# Nanobody substitutions against an oyster IMPACT homolog

Target, Protein IMPACT homolog from Crassostrea: MYITGKSVEDNGNRFIGHATTAISYKQIRKSIVEVMRKEGVPSATHNVYAFRFQGQDGTIHEGSDDDGEYGAGRHLLKSLTDHEINNVLVIVSRWFSGNKLGPRRFTHISEVGLSAAKKLANNGLRKCIVLIPQ

Starting nanobody: QVQLQESGGGLEQPGGSLRLSCATSGVIDGLKGVGWYRQAPGKQRELVATFSSDGITNYADFVEGRFTISRDNAKNTVYLQMNGLRPEDTAVYYCHAEEAFPGSTPTYYYWGQGTQVTVSS

Computed backbone of the complex, before any changes:
């Protein structure tokens, strides 16, 4: 269901990305709920996410959530867009150490988010809906 | 889910004007923001103008006062008045909207299909 990419640690801060195939708003909503039930994820300080999929009408549908990490959701979405990655929901979990990273946090968020998304694509996963939580 | 439909693109001469329209299927006043982006062949999509729910407008530097974004809440329509057109303004112009709900995650970003603007010398 979810593909987990690389993790990054910087001055005690931890970042890790998860990705899943998603092609509808229904899948997005269900996948977000499901990932929040994944062990470790609810304990993250921030669970930033972005999605991008092409609907049946041919148009692109996008969304993001900073989850308290100001600007991170839009940054993650831009990373997906710049790499032409579609039909995906990407979630980046961050555990804040107490040591601020400034702009460097965005580099980590992009890196771990793209790692998961690219790993998902390289697994040869089908375009079919893999799982619908219900 | 908000649907966006652009119109008003076309062919124009340098120095000419066009008015782009974007009809929205949702209540435009309830959106977090609306705006226009453009994409020329071989280039990345770039911001042209935004109109936030606060009534604040923002323009890319290349606009140089030539374009004006506006909205008509009664018609649920966003406009881009384009004056002083230049060949470098040639691109597909996309309407964009952001929607956020209290207690709802994530923020949703909506795009239209685009309308072609061509400025030929």
């Amino acid at each position: 269901m979810y593909i987990t990419g690389k993790s990054v640690e910087d001055n005690g801060n931890r970042f890790i990305g998860h990705a899943t195939t998603a092609i509808s708003y229904k899948q997005i909503r269900k996948s977000i709920v499901e990932v929040m039930r994944k062990e470790g994820v609810p304990s993250a300080t921030h669970n930033v996410y972005a999605f991008r999929f092409q609907g049946q009408d041919g148009t692109i549908h996008e969304g993001s959530d900073d989850d308290g990490e100001y600007g991170a959701g839009r940054h993650l979405l831009k990373s997906l867009t710049d790499h032409e990655i579609n039909n995906v929901l990407v979630i980046v979990s961050r555990w804040f150490s107490g040591n601020k990273l400034g702009p460097r946090r965005f580099t980590h968020i992009s890196e771990v988010g793209l790692s998961a998304a690219k790993k998902l694509a390289n697994n040869g996963l089908r375009k079919c809906i893999v799982l619908i939580p219900q | 889910q908000v649907q966006l439909q652009e119109s008003g693109g076309g062919l124009e001469q340098p120095g000419g004007s066009l008015r782009l329209s974007c009809a929205t299927s949702g209540v435009i006043d309830g959106l977090k923001g609306v705006g226009w982006y453009r994409q020329a062949p071989g280039k990345q999509r770039e911001l042209v103008a935004t109109f936030s729910s606060d009534g604040i407008t923002n323009y890319a530097d290349f606009v140089e006062g030539r374009f004006t974004i506006s909205r008509d809440n009664a018609k649920n329509t966003v406009y881009l008045q384009m004056n002083g057109l230049r060949p470098e303004d040639t691109a597909v112009y996309y309407c964009h909207a952001e929607e956020a709900f209290p207690g709802s995650t994530p923020t949703y970003y909506y795009w239209g299909q685009g309308t072609q603007v061509t400025v030929s010398s």

Residues are numbered sequentially along each chain, not by an antibody scheme. The site comprised the target's strand and loop residues between Gly55 and Asp65, together with Tyr49 and Phe51 on a strand and Tyr25, Arg74 and Leu77 on helices. All structures and binding outcomes here were computed, not measured. The starting nanobody, which served as the first lead, could not be placed reliably on the target.

## CDR3 and the other binding loops

The first mutant combined Tyr108Asn and Tyr109Phe in CDR3, where the starting model offered no dependable contacts. It underperformed the starting design in silico. Its position on the target was also uncertain, so no particular interaction could explain the result.

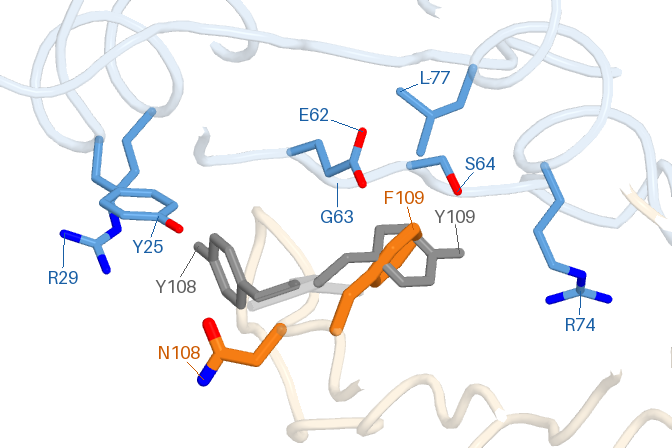
Tyr108Asn and Tyr109Phe near target Tyr25, Glu62, Arg74 and Leu77, with old side chains gray, new ones orange and target residues blue. Dashes in these pictures mark polar contacts in a single prediction; a bond that most other predictions lack is treated as absent in the text.

Gly33Leu in CDR1, Asp54Ser in CDR2, and Ala100Ser and Pro106Lys in CDR3 came next, again at positions without known partners. This mutant was expected to be a weaker binder than the start. Its binding mode remained unresolved, leaving the cause open.

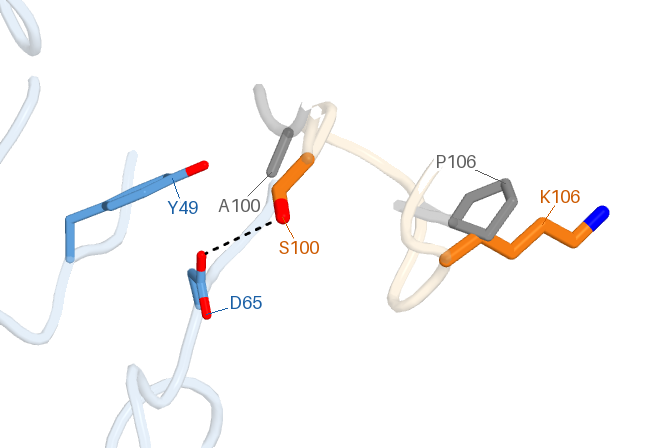
Pro106Lys and Ala100Ser with target Tyr49 and Asp65, the old binder laid onto the new pose.

Pro106Val alone replaced the same CDR3 proline. The modelled interface improved, and this mutant became the current lead. The nanobody now had a credible placement, with Val106 just grazing target Tyr49, Ser64 and Asp65. Such light contact suggested a backbone effect: valine suits an extended strand, whereas proline restricts the chain.

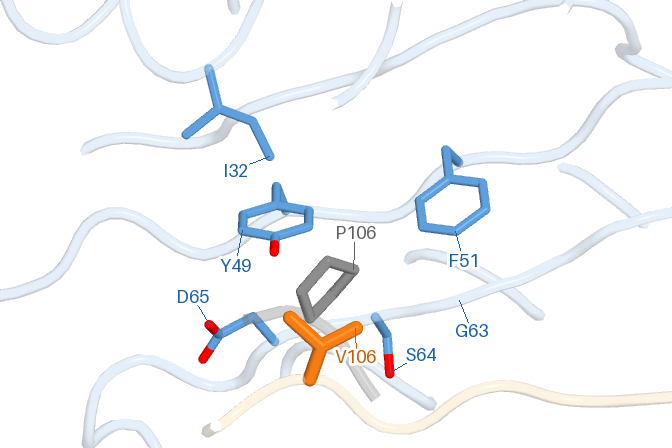
Pro106Val beside target Tyr49, Ser64 and Asp65.

## CDR3 along the target's Glu62 to Asp65

Tyr109Lys changed a binder residue that paired its backbone with target Glu62, hydrogen-bonded to Ser64, and lay against Glu62, Gly63, Ser64 and Leu77. The substitution was predicted to destabilize the complex severely and was dropped. No reliable binding mode remained. A flexible, charged lysine probably could not replace the ring's broad packing surface, and nearby target Arg74 may have repelled it.

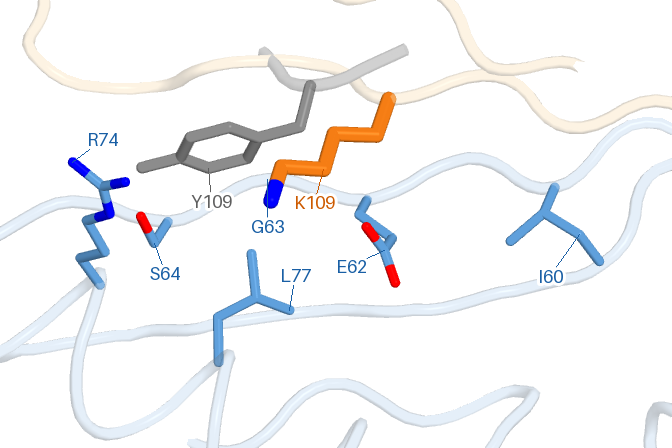
Tyr109Lys among target Glu62, Gly63, Ser64, Arg74 and Leu77.

Val106Arg, Tyr109Ser and Tyr110Val were tested together. In the current lead, Val106 brushed the target, Tyr109 made the contacts just described, and Tyr110 had no persistent partner. The mutant underperformed by a wide margin in silico and could not be placed with confidence. Losing the Tyr109 ring was a plausible cause, although the other substitutions may have contributed.

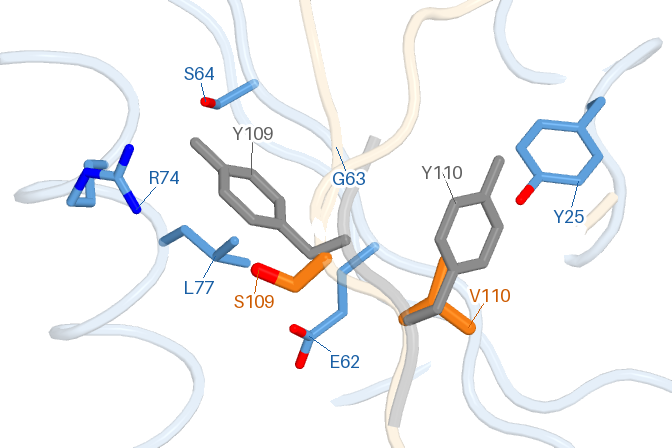
Tyr109Ser and Tyr110Val near target Tyr25, Glu62, Arg74 and Leu77, the mutant laid onto the earlier pose.

## CDR1, CDR2 and the start of CDR3

The next mutant carried Lys32Asn and Gly33Leu in CDR1 and Glu99Gln in CDR3. Binder Lys32 had been close to the like-charged target Arg74, while Gly33 and Glu99 made no lasting contact. The set was predicted to stabilize the complex and was carried forward. None of the new residues engaged the target steadily, and Tyr109 stopped packing against Ser64. Relief of the repulsion from Arg74 may have helped, but Lys32Asn was not tested alone.

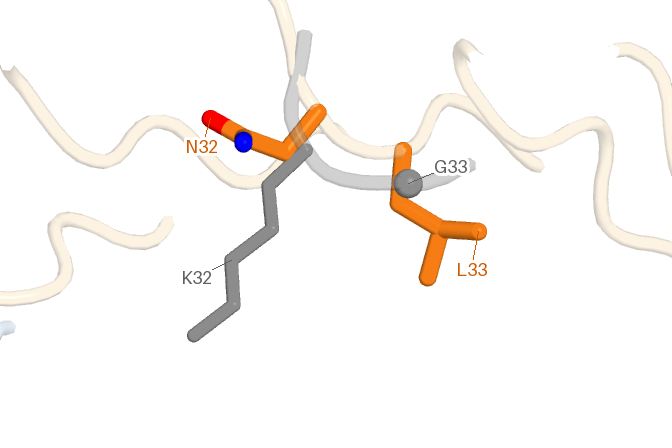
Lys32Asn and Gly33Leu, with no target residue close enough to draw.

Ile56Arg in CDR2 and Phe101Tyr in CDR3 altered residues with no consistent target partners. The mutant outperformed the current lead in silico and replaced it. Neither Arg56 nor Tyr101 formed a lasting interaction, so the contacts did not explain the gain.

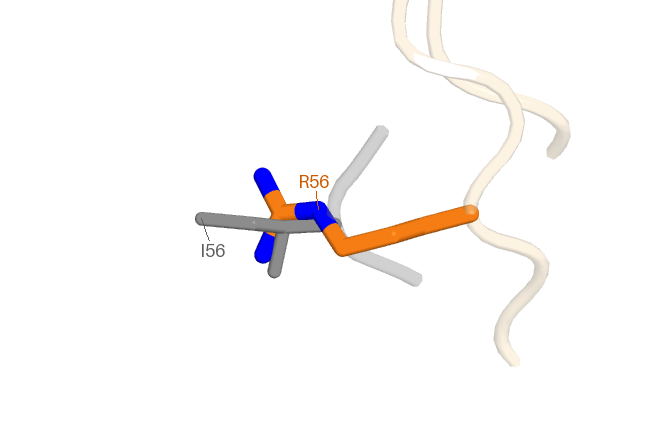
Ile56Arg, with no target residue within drawing range.

## Binder positions 106 to 109

Tyr109Pro replaced the tyrosine that now rested on target Glu62, Gly63, Arg74 and Leu77 while keeping its backbone bond to Glu62. The modelled interface deteriorated sharply, and the substitution was discarded. The nanobody no longer had a dependable placement. Proline lacks both an aromatic ring and a backbone NH, so it probably compromised packing and strand pairing together.

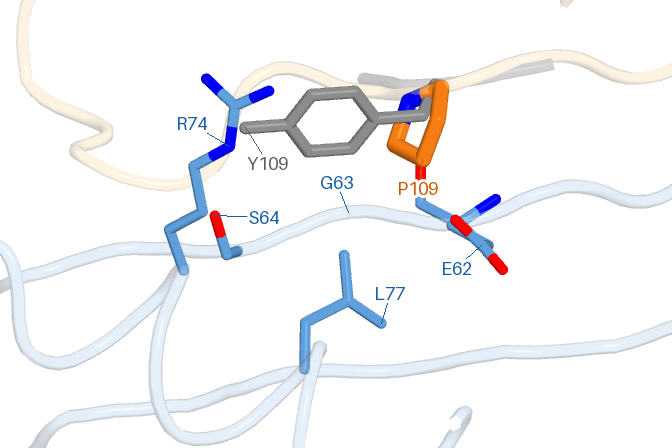
Tyr109Pro near target Glu62, Gly63, Arg74 and Leu77, the mutant laid onto the earlier pose.

Val106Pro restored the original residue where valine lay against target Asp65. A weaker binder was expected, so valine stayed. Pro106 packed against both Tyr49 and Asp65, and binder Thr105 gained packing with Asp65. The added contact brought no benefit, consistent with backbone geometry mattering more at this position.

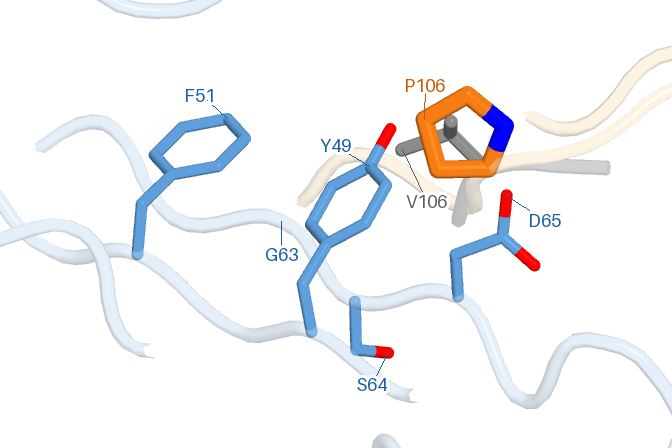
Val106Pro beside target Tyr49, Phe51 and Asp65.

Thr107Asn and Tyr108Arg were combined. Thr107 had paired its backbone with target Ser64, and Tyr108 had rested against Tyr25 and Phe51. The pair was predicted to destabilize the complex and was not kept. Asn107 preserved the backbone bond, while Arg108 retained Phe51 but lost Tyr25. This aromatic patch probably preferred a ring to a charged chain, though an effect of Asn107 could not be excluded.

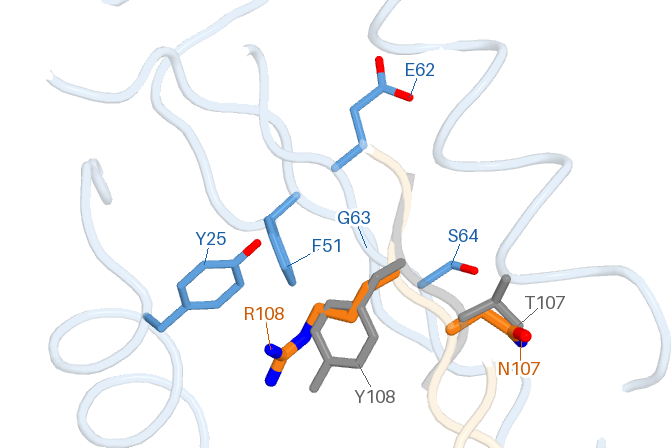
Thr107Asn and Tyr108Arg with target Tyr25, Phe51 and Ser64.

## CDR1, CDR2 and position 107

Asn32Thr in CDR1 accompanied Arg56Thr, Thr57Lys and Asn58Lys in CDR2, all at positions without stable target contact. The mutant performed about the same in silico, and the current lead was retained. The replacements also stayed out of the interface, which probably explained why they were tolerated.

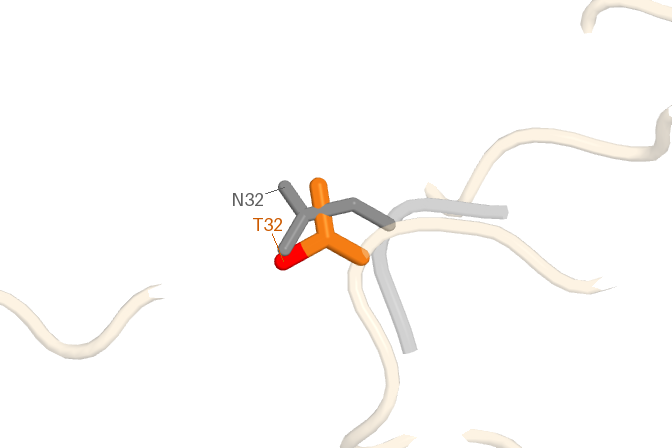
Asn32Thr, with no target residue near enough to show.

Another mutant brought together Leu31Phe in CDR1, Ser52Ala in CDR2, and Ala100Ser and Thr107Lys in CDR3. Of the old residues, only Thr107 engaged the target steadily, through its backbone bond to Ser64. This design was expected to be a stronger binder and became the current lead. Lys107 kept that bond, the other new residues found no regular partners, and binder framework Val2 gained a backbone hydrogen bond to target His61. A small shift in seating may have helped, but no single substitution could be credited.

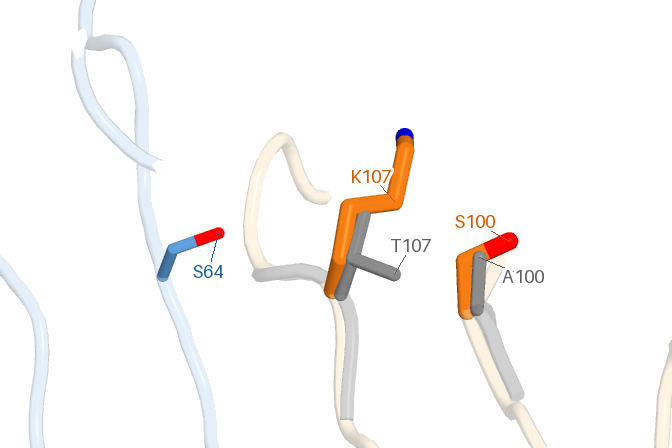
Thr107Lys and Ala100Ser, shown with target Ser64.

## Binder positions 105 to 110

Thr105Tyr changed the threonine that hydrogen-bonded to target Asp65. The substitution was predicted to destabilize the complex greatly and was rejected. Tyr105 only skimmed Ser64 and Asp65, and the hydrogen bond was gone. Both side chains carry a hydroxyl, but tyrosine probably held it too far from the backbone to meet the carboxylate.

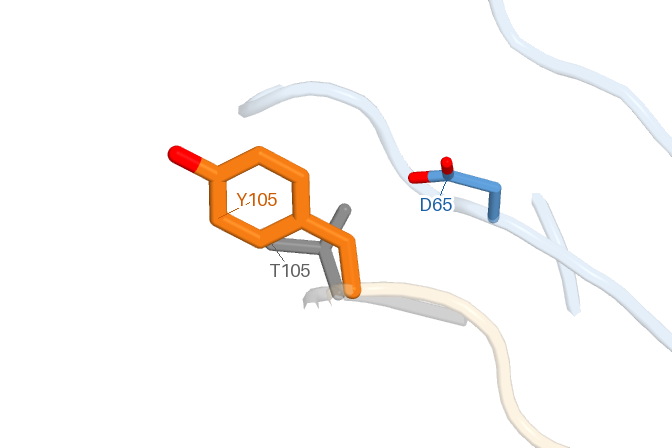
Thr105Tyr beside target Asp65.

Thr105Tyr was then combined with Tyr109Phe and Tyr110Val. In the current lead, Thr105 bonded to target Asp65 and Tyr110 lay against His61. Tyr109 paired with the Glu62 backbone, packed against Glu62, Arg74 and Leu77, and hydrogen-bonded to Arg74. The mutant fell far below the current lead in silico, and its placement became uncertain. Phenylalanine lacks the hydroxyl that could bond to Arg74, but Thr105Tyr was already very costly alone, so the other substitutions could not be judged separately.

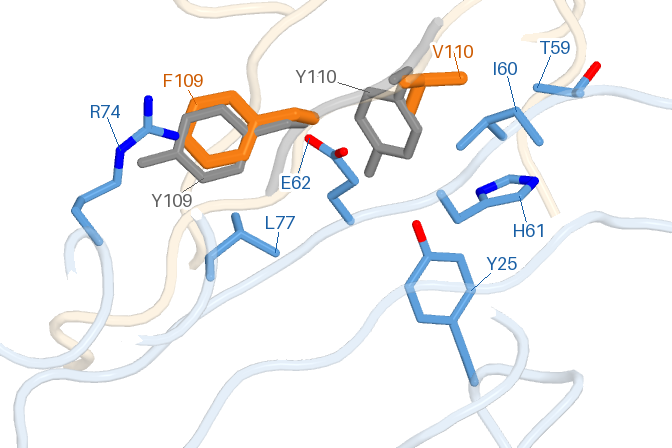
Tyr109Phe and Tyr110Val near target His61, Glu62, Arg74 and Leu77.

Thr105Val, Lys107Arg, Tyr109Ser and Tyr110Ser altered those same positions along with Lys107, the backbone partner of target Ser64. The modelled interface deteriorated markedly, and the mutant was set aside. Val105 lost Asp65, and Arg107 lost the Ser64 bond, only brushing Glu62 and Gly63. Ser109 kept the backbone bond to Glu62 but none of the ring's contacts. Ser110 hydrogen-bonded to His61, and binder Gln1 gained packing against target Phe53. These additions apparently could not offset the combined losses along CDR3.

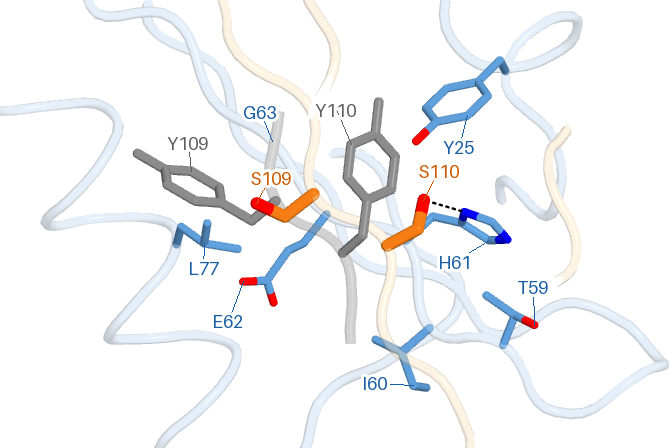
Tyr109Ser and Tyr110Ser near target His61, Glu62 and Leu77.

## The complex as a whole

The best design carried Leu31Phe, Lys32Asn, Gly33Leu, Ser52Ala, Ile56Arg, Glu99Gln, Ala100Ser, Phe101Tyr, Pro106Val and Thr107Lys. It far outperformed the starting nanobody in silico, and its interface was predicted with confidence.

Final nanobody: QVQLQESGGGLEQPGGSLRLSCATSGVIDGFNLVGWYRQAPGKQRELVATFASDGRTNYADFVEGRFTISRDNAKNTVYLQMNGLRPEDTAVYYCHAEQSYPGSTVKYYYWGQGTQVTVSS

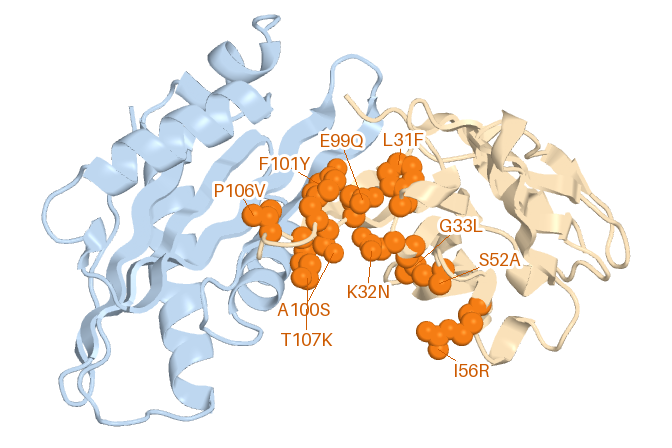
The final complex, with the target pale blue, the binder pale orange and side chains that differ from the start as orange spheres.

The predictions favored an extended CDR3 running along the target's strand, with backbone bonds from binder Lys107 to Ser64, Tyr109 to Glu62, and framework Trp111 to Ile60. Trp111 also packed against Ile60 and Glu62 and hydrogen-bonded to Glu62. Other framework residues, never varied, extended the interface: Gln1 and Val2 met target His61, Gln3 met Asp57, Leu4 met Thr59, and Gln113 met Asp57 and Gly58.

Among side chains, the models favored a short hydroxyl-bearing threonine at binder position 105 for target Asp65, and valine over proline at 106. Position 107 contributed through its backbone and accepted threonine or lysine. Tyrosine was favored at 109, against Glu62, Arg74 and Leu77. It also appeared suited to 108, against Tyr25 and Phe51, and to 110, against His61, although those positions were changed only in combinations.

The predictions argued most clearly against lysine or proline at 109 and bulky tyrosine at 105. More tentatively, they disfavored stripping the neighboring aromatic rings or placing a positive charge near target Arg74. The CDR1 and CDR2 positions tested made no steady contact in the final model and appeared to leave more room for variation.